User: The target is Glutaredoxin 2: MTRITLISRGGCHLCEVAEQTLDRIAPGDWTRVDVDSSVELQRDYDDRVPVILLDGREHGYWRVEEARLLRDLARQPGEPHL

The starting antibody Fv, numbered sequentially along each chain, is: VH: QVQLVQSGAEVKKPGSSVKVSCKASGGSFETANMHWVRQAPGQGLEYLGYIFSLVDLKNYNEKFKGRVTITADKSTSTAYMELSSLRSEDTAVYYCARDKGPNDAYALAYWGQGTMVTVSS VL: DVVMTQSPLSLPVTLGQPASISCRSSQSVVDSRGNSYLYWFQQRPGQSPRRLIYKASNRDSGVPDRFSGSGSGTDFTLKISRVEAEDVGVYYCMQALYSPFTFGQGTKLEIK

Backbone model:
Amino acid sequence: MTRITLISRGGCHLCEVAEQTLDRIAPGDWTRVDVDSSVELQRDYDDRVPVILLDGREHGYWRVEEARLLRDLARQPGEPHL
Amino acid sequence: QVQLVQSGAEVKKPGSSVKVSCKASGGSFETANMHWVRQAPGQGLEYLGYIFSLVDLKNYNEKFKGRVTITADKSTSTAYMELSSLRSEDTAVYYCARDKGPNDAYALAYWGQGTMVTVSS
Amino acid sequence: DVVMTQSPLSLPVTLGQPASISCRSSQSVVDSRGNSYLYWFQQRPGQSPRRLIYKASNRDSGVPDRFSGSGSGTDFTLKISRVEAEDVGVYYCMQALYSPFTFGQGTKLEIK
């Protein structure tokens, strides 16, 4: 599975920009999850979509922090100094 | 208020498998990582791995490669850890632990009561 | 794996006196935002571990303010300003930046 998850919403401009950014910098390496697909997701994320997760942990919200995300992606999971 | 309730103690023979359950109530289930940690009698804590069930993302401690399987059932808010090819050194209390939410500031915030697994011939 | 080394491993303390536990990692546990992925846990006799401190210095809700965490990079410290009887137990540091997450050996705190 991909290490990047984007919690997103249809009809959301910031969400569309975030999706386009991830398609550019991490093509094929991210998964979209619709915030409106469950009550749990709405409860956890509704106030901050889009939310970017890396390895199941919040990396940022509203916009993709490209330089920081790319730097953190270059680290390998499970290696002593990612 | 998050509660993690684990299945009861088990006694197993070498070479067999054990599957420990961890039922979560309260808080987020699929948006919070669920971790597994063990503690051999009189010893320290040892990390086994986690599941992020929202997208079925898993990571295992390579020390247990091929012997540990972590799964989750979102419909019952229950996580499972299965350890196969059991050895006597696998005798330990097995804990589940969960992040408070998707924010990593809360890693291993809530702990289950532990499940004693005894491996003896 | 990142090796976490605690000292001391045994810590007898007079009731009401301060206690200090050191944790050193074999490499930096600081992320790209400067956050230290260093956590402290308390395990009282016969109980599950309980998280005390997250991200090196932040106390969890319900943790008494006599507990404090500090440090960065590879060197971290847990301090108890005035040890109480209920503080008896084993204290573990843990890093959660690199997989697998790794714990220190534990520090057993006792009232002498």
């Amino acid at each position: 599975m991909t290490r990047i998850t984007l919690i997103s919403r249809g009809g959301c401009h910031l969400c569309e920009v975030a999706e386009q950014t991830l398609d550019r910098i991490a093509p094929g390496d991210w998964t979209r999850v619709d915030v409106d697909s469950s009550v749990e997701l709405q409860r956890d994320y509704d106030d901050r979509v889009p939310v970017i997760l890396l390895d199941g942990r919040e990396h940022g919200y509203w916009r993709v922090e490209e330089a920081r995300l790319l730097r953190d992606l270059a680290r390998q999971p499970g290696e002593p100094h990612l | 208020q998050v509660q993690l309730v684990q299945s009861g103690a088990e006694v197993k023979k070498p070479g067999s498998s054990v599957k420990v359950s961890c039922k979560a109530s309260g808080g987020s289930f699929e948006t919070a990582n669920m971790h597994w940690v063990r503690q051999a009698p009189g010893q320290g804590l040892e990390y086994l791995g986690y599941i992020f069930s929202l997208v079925d993302l898993k990571n295992y401690n390579e020390k247990f490669k091929g012997r540990v399987t972590i799964t989750a059932d979102k419909s019952t808010s229950t996580a499972y850890m299965e350890l196969s090819s059991l050895r006597s050194e696998d005798t330990a209390v097995y804990y589940c632990a969960r992040d408070k939410g998707p924010n990593d500031a809360y890693a291993l915030a809530y702990w289950g009561q532990g499940t004693m697994v005894t491996v003896s011939s | 794996d990142v090796v976490m080394t605690q000292s001391p491993l045994s810590l007898p303390v007079t009731l009401g006196q301060p206690a200090s536990i050191s944790c050193r990692s074999s490499q930096s546990v600081v992320d790209s935002r400067g956050n230290s992925y260093l956590y402290w846990f308390q395990q009282r006799p016969g109980q599950s571990p309980r998280r005390l401190i997250y991200k090196a210095s932040n106390r969890d809700s319900g943790v008494p303010d006599r507990f404090s965490g500090s440090g960065s990079g590879t060197d971290f410290t847990l301090k108890i300003s005035r040890v109480e009887a209920e503080d008896v137990g084993v204290y573990y540091c843990m890093q959660a930046l690199y997989s697998p997450f790794t714990f220190g050996q534990g520090t057993k705190l006792e009232i002498k």

Expert: All structures and binding outcomes discussed here are computed predictions, not measurements.

User: With H: and L: marking the heavy and light chains, and target residues unprefixed, what does H:N103Q/L:L97W do?

Expert: It is predicted to strengthen binding and becomes the running best. In CDR-H3, H:Q103 rests against E58, which the asparagine only grazes. In CDR-L3, L:W97 turns glancing contacts with R57 and R75 into packing and reaches Q76, adding a backbone hydrogen bond. Neither substitution can be credited alone.

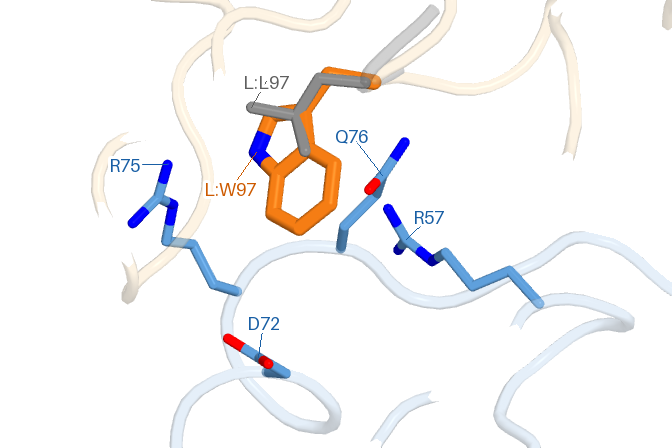
L:L97W beside R57, D72, R75 and Q76, with the old side chain gray, the new one orange and target residues blue. These views use one predicted model apiece and draw its polar contacts as dashes; the discussion ignores those that don't recur across predictions.

User: What about L:A96Y?

Expert: It scores far below the running best. This CDR-L3 alanine has no stable target contact here, and the variant cannot be placed reliably on the target, so contacts offer no explanation.

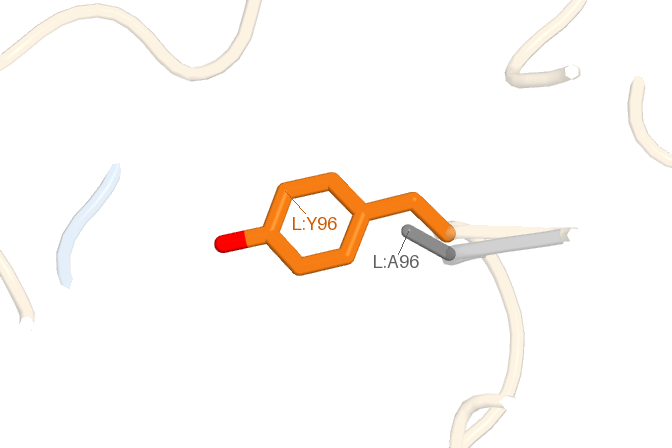
L:A96Y overlaid on the earlier design's pose, with no target residue near enough to draw.

User: And H:T31L/L:W97L?

Expert: Computed binding drops sharply. H:T31 in CDR-H1 hydrogen-bonds to E40 and D44 and lies against Y45, while L:W97 contacts R57, R75 and Q76. Leucine lacks threonine's hydroxyl, a plausible cost beside two carboxylates, but the variant's pose is uncertain and two residues change together.

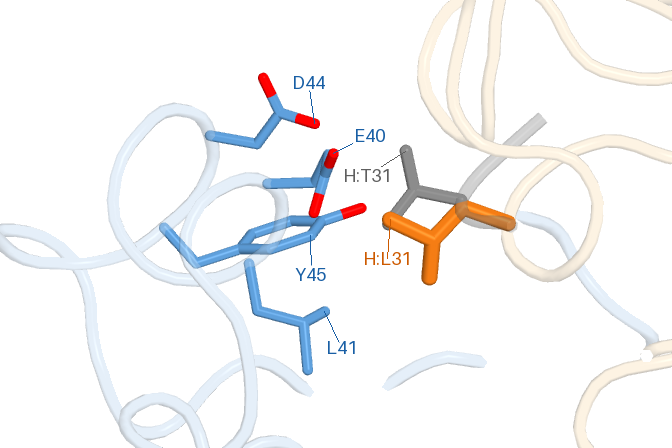
H:T31L with E40, L41, D44 and Y45.

User: How does L:Y37D fare?

Expert: It comes out ahead in the prediction and is carried forward. The CDR-L1 tyrosine packs against R57 and hydrogen-bonds to it, whereas aspartate forms a salt bridge. That arginine appears to prefer an opposite charge. Elsewhere, H:Q103 gains contact with R48, H:N33 shifts its hydrogen bond from the G56 backbone to that of D55, and CDR-H1 loses bonds to S38 and E40.

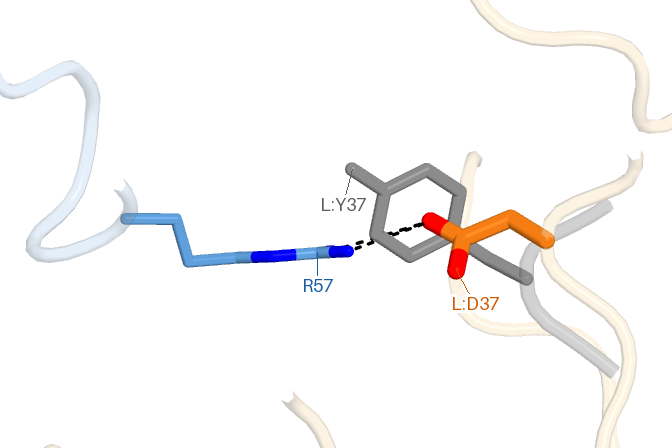
L:Y37D beside R57.

User: What happens with H:D56Y/L:S32N?

Expert: The pair is predicted to weaken binding greatly. In CDR-H2, tyrosine loses most of the aspartate's contact with M1. In CDR-L1, L:S32 hydrogen-bonds to both R68 and D72, but asparagine keeps only the bond to D72. A small hydroxyl may bridge these helix residues better, though either substitution could be responsible.

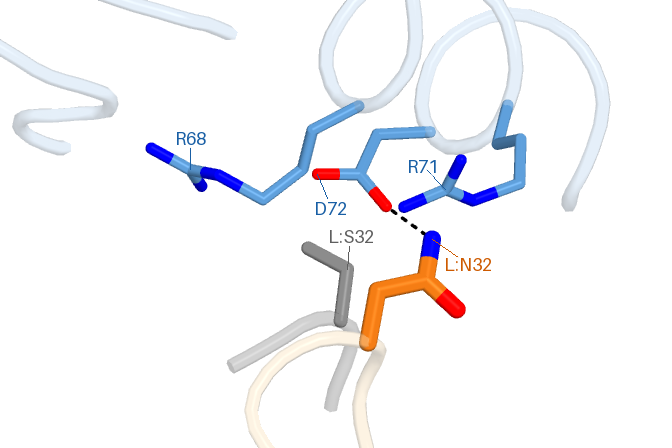
L:S32N with R68, R71 and D72.

User: What does H:P102A do?

Expert: Computed binding is essentially unchanged, so proline stays. This CDR-H3 proline sits against Y45, and alanine keeps that contact while also touching D44. The ring itself seems dispensable.

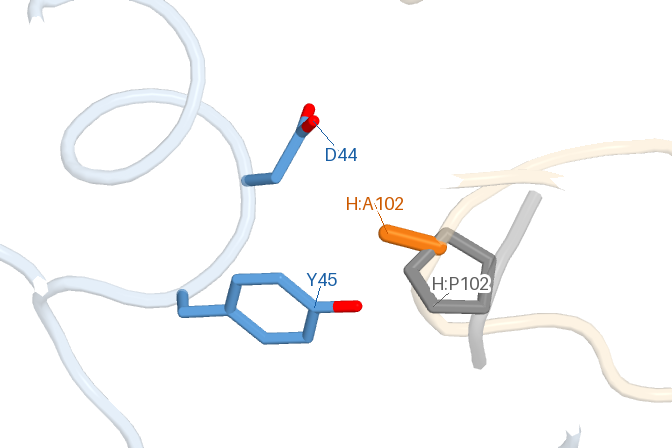
H:P102A beside D44 and Y45.

User: And H:L54F?

Expert: It falls far behind in the prediction. Both residues pack against V33 and L41 from CDR-H2, so the contacts alone do not explain the drop. This hydrophobic patch may accommodate a bulky, rigid ring poorly.

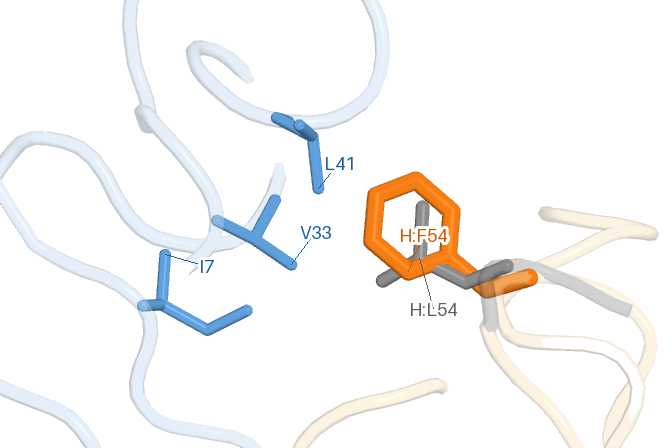
H:L54F with I7, V33 and L41.

User: How about H:L54V?

Expert: It scores about level with the running best, which keeps leucine. Valine still reaches V33 and L41, while CDR-H1 gains hydrogen bonds to S38 and R43. The patch seems to tolerate a smaller aliphatic group more readily than a larger aromatic one.

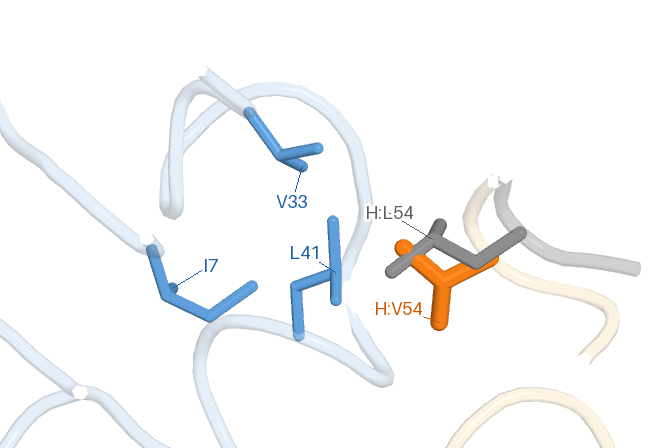
H:L54V with I7, V33 and L41.

User: What comes of L:S99H?

Expert: The prediction hardly moves, and serine is retained. This CDR-L3 residue merely brushes G78 as serine and P77 as histidine, suggesting a peripheral position.

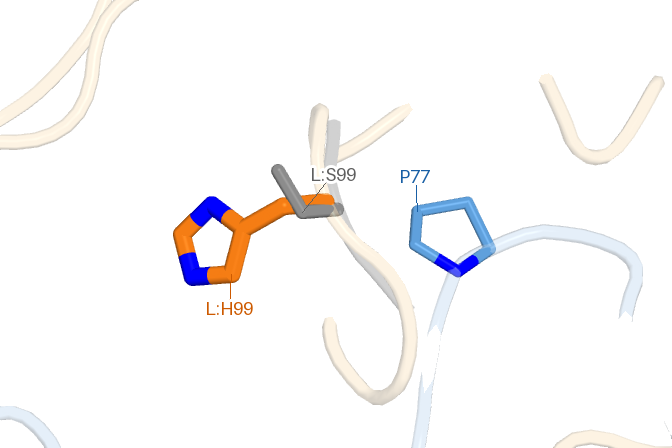
L:S99H near P77.

User: And L:Q27I/L:S32E?

Expert: These CDR-L1 substitutions are predicted to destabilize the complex. Isoleucine loses the glutamine's faint contact with P80. Glutamate lies against R68 and D72 but gives up the serine's hydrogen bonds to them. It also brings negative charge close to D72, so repulsion may add to the cost.

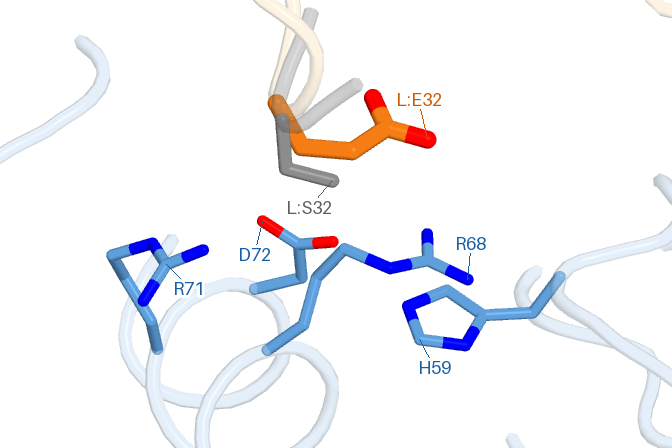
L:S32E with H59, R68, R71 and D72.

User: How does H:L57V/H:P102A compare?

Expert: It scores below the running best. H:V57 in CDR-H2 still touches D55, and H:A102 again meets D44 and Y45. Elsewhere, H:Q103 loses R48 and H:N33 moves its hydrogen bond back to G56. Since H:P102A alone is neutral, the shorter side chain at H:57, or the combination, is the likely cause.

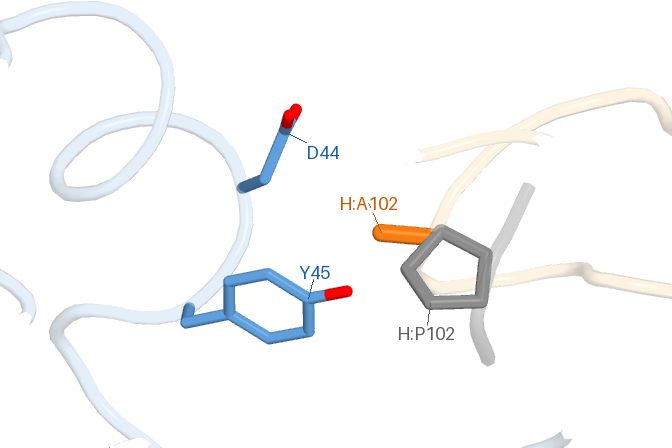
H:P102A beside D44 and Y45.

User: What about H:N33Q?

Expert: Predicted binding holds steady, and the substitution is not kept. Either amide in this CDR-H1 position hydrogen-bonds to the D55 backbone and rests on G56. The longer glutamine also reaches R57, without evident benefit.

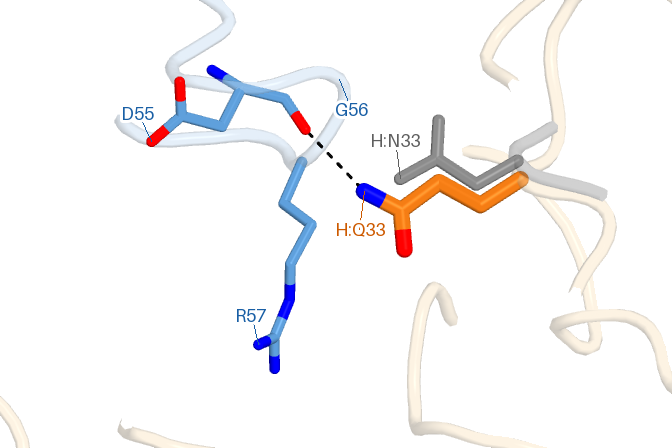
H:N33Q with D55, G56 and R57.

User: And H:Y50D/H:K58P?

Expert: Computed binding goes down. In CDR-H2, aspartate trades the tyrosine's light touch on D55 for a hydrogen bond to target H81, and proline sits more firmly against M1 than lysine does. These gains do not explain the result. Removing an aromatic ring or constraining the backbone might disturb the loop.

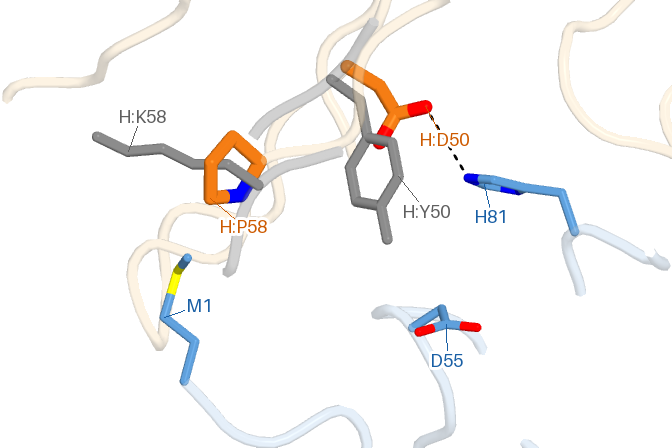
H:Y50D and H:K58P with target residues M1, D55 and H81.

User: What does H:P102L/L:R33Y do?

Expert: It comes out behind in the prediction. H:L102 contacts D44 in place of Y45. In CDR-L1, tyrosine keeps the arginine's hydrogen bond to the target's H59 backbone and replaces a like-charge approach to R68 with a hydrogen bond, but loses the salt bridge to E65. Losing Y45 or E65 could outweigh that relief.

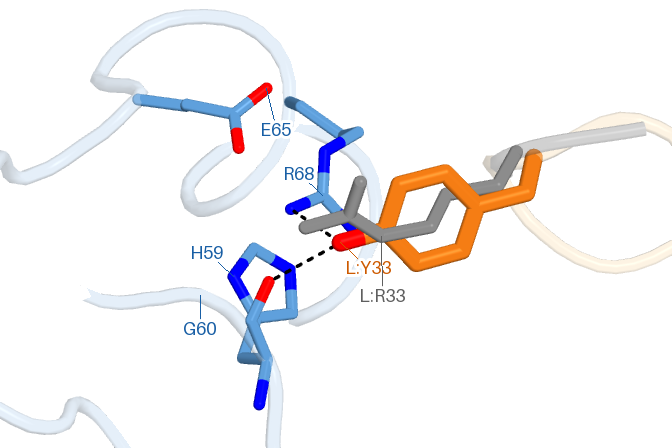
L:R33Y with H59, G60, E65 and R68.

User: What about L:W97L by itself?

Expert: It is predicted to stabilize the complex and becomes the running best. Leucine still packs against R75, and the backbone hydrogen bond moves from R75 to Q76. The large ring appears unnecessary. This points toward H:N103Q for the earlier gain and H:T31L for the earlier sharp drop, although both of those variants lack L:Y37D.

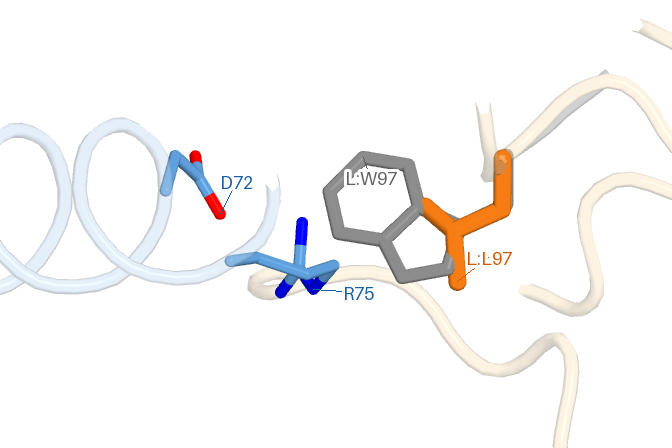
L:W97L beside D72 and R75.

User: And L:S99F?

Expert: It makes no clear difference to computed binding, so serine remains. The serine now has a backbone hydrogen bond to Q76, which phenylalanine only skims. As with histidine, a ring here seems to add little.

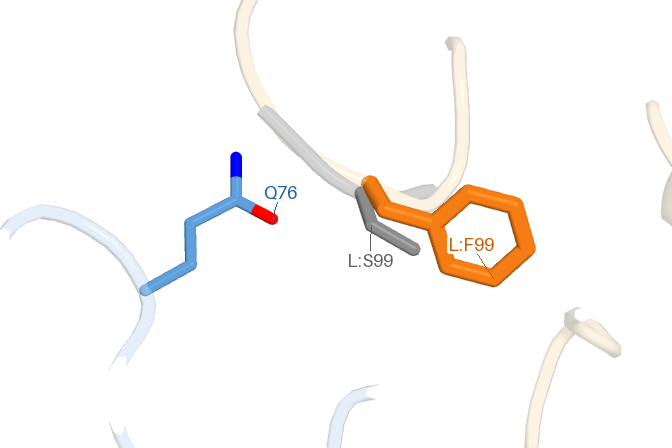
L:S99F near Q76.

User: How does H:E30S/L:A96Y fare?

Expert: Computed binding goes up, and both substitutions are kept. In CDR-H1, H:E30 makes a backbone hydrogen bond to E40 but puts like charges together, whereas serine hydrogen-bonds without that repulsion. L:Y96 retains the backbone hydrogen bond that alanine now makes to R57 and adds packing against it. Either could help. The contrast with L:A96Y alone, on an earlier running best, suggests that the tyrosine's effect depends on the surrounding sequence.

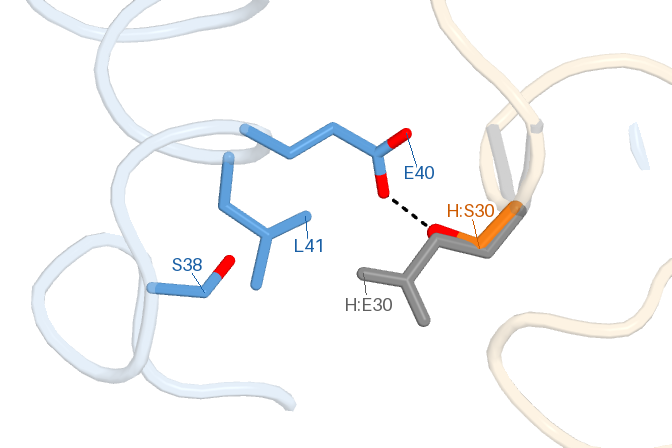
H:E30S with S38, E40 and L41.

User: What happens with L:R33H?

Expert: The prediction is about even, and arginine stays. Histidine loses the E65 salt bridge and the bond to the target's H59 backbone, but hydrogen-bonds to R68 and eases the charge conflict there. These effects may cancel.

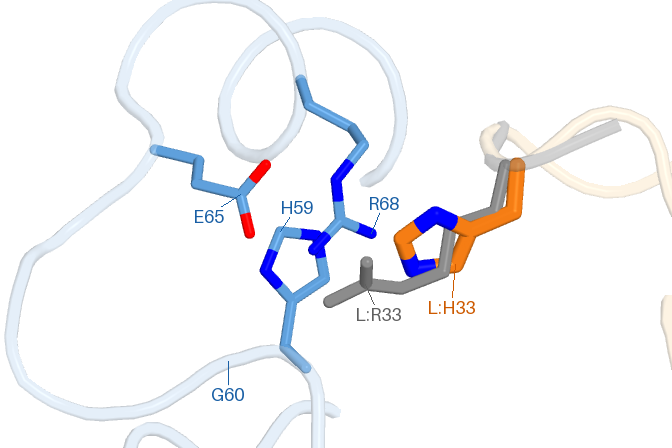
L:R33H with H59, G60, E65 and R68.

User: Which design is best overall?

Expert: The one carrying H:E30S/H:N103Q/L:Y37D/L:A96Y scores far above the start and has a confidently predicted interface. Its sequence is: VH: QVQLVQSGAEVKKPGSSVKVSCKASGGSFSTANMHWVRQAPGQGLEYLGYIFSLVDLKNYNEKFKGRVTITADKSTSTAYMELSSLRSEDTAVYYCARDKGPQDAYALAYWGQGTMVTVSS VL: DVVMTQSPLSLPVTLGQPASISCRSSQSVVDSRGNSDLYWFQQRPGQSPRRLIYKASNRDSGVPDRFSGSGSGTDFTLKISRVEAEDVGVYYCMQYLYSPFTFGQGTKLEIK

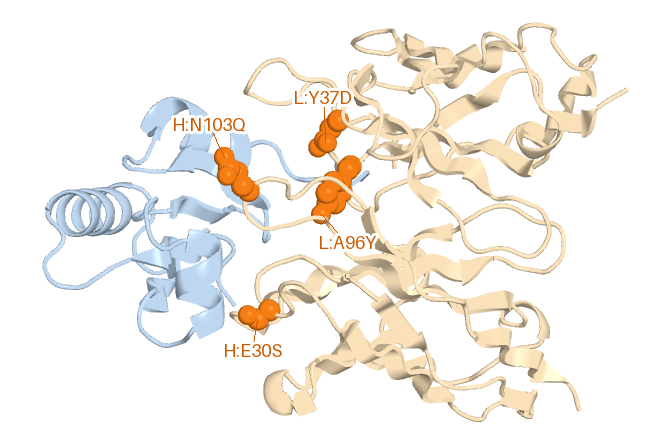
The whole final complex, with the target pale blue, the binder pale orange and side chains that differ from the start as orange spheres.

User: What does this target want from a binder?

Expert: The predictions favor matching local charge. R57 suits aspartate at L:37, with tyrosine packing from L:96 in the final context. The acidic E40 and D44 are met by small hydroxyl residues at H:28, H:30 and H:31, and serine at L:32 bridges R68 and D72. Arginine or histidine serves at L:33.

For packing, they favor leucine or valine at H:54 against V33 and L41, proline or alanine at H:102 against Y45, and leucine over tryptophan at L:97 against R75. H:F52, H:L57 and H:Q103 add contacts with target L53, D55 and R48, respectively.

The clearest thing to avoid is phenylalanine at H:54. Less certainly, because the evidence comes from paired substitutions, the predictions disfavor acidic side chains beside E40 or D72, losing the hydroxyl at H:31 or L:32, and shortening H:L57.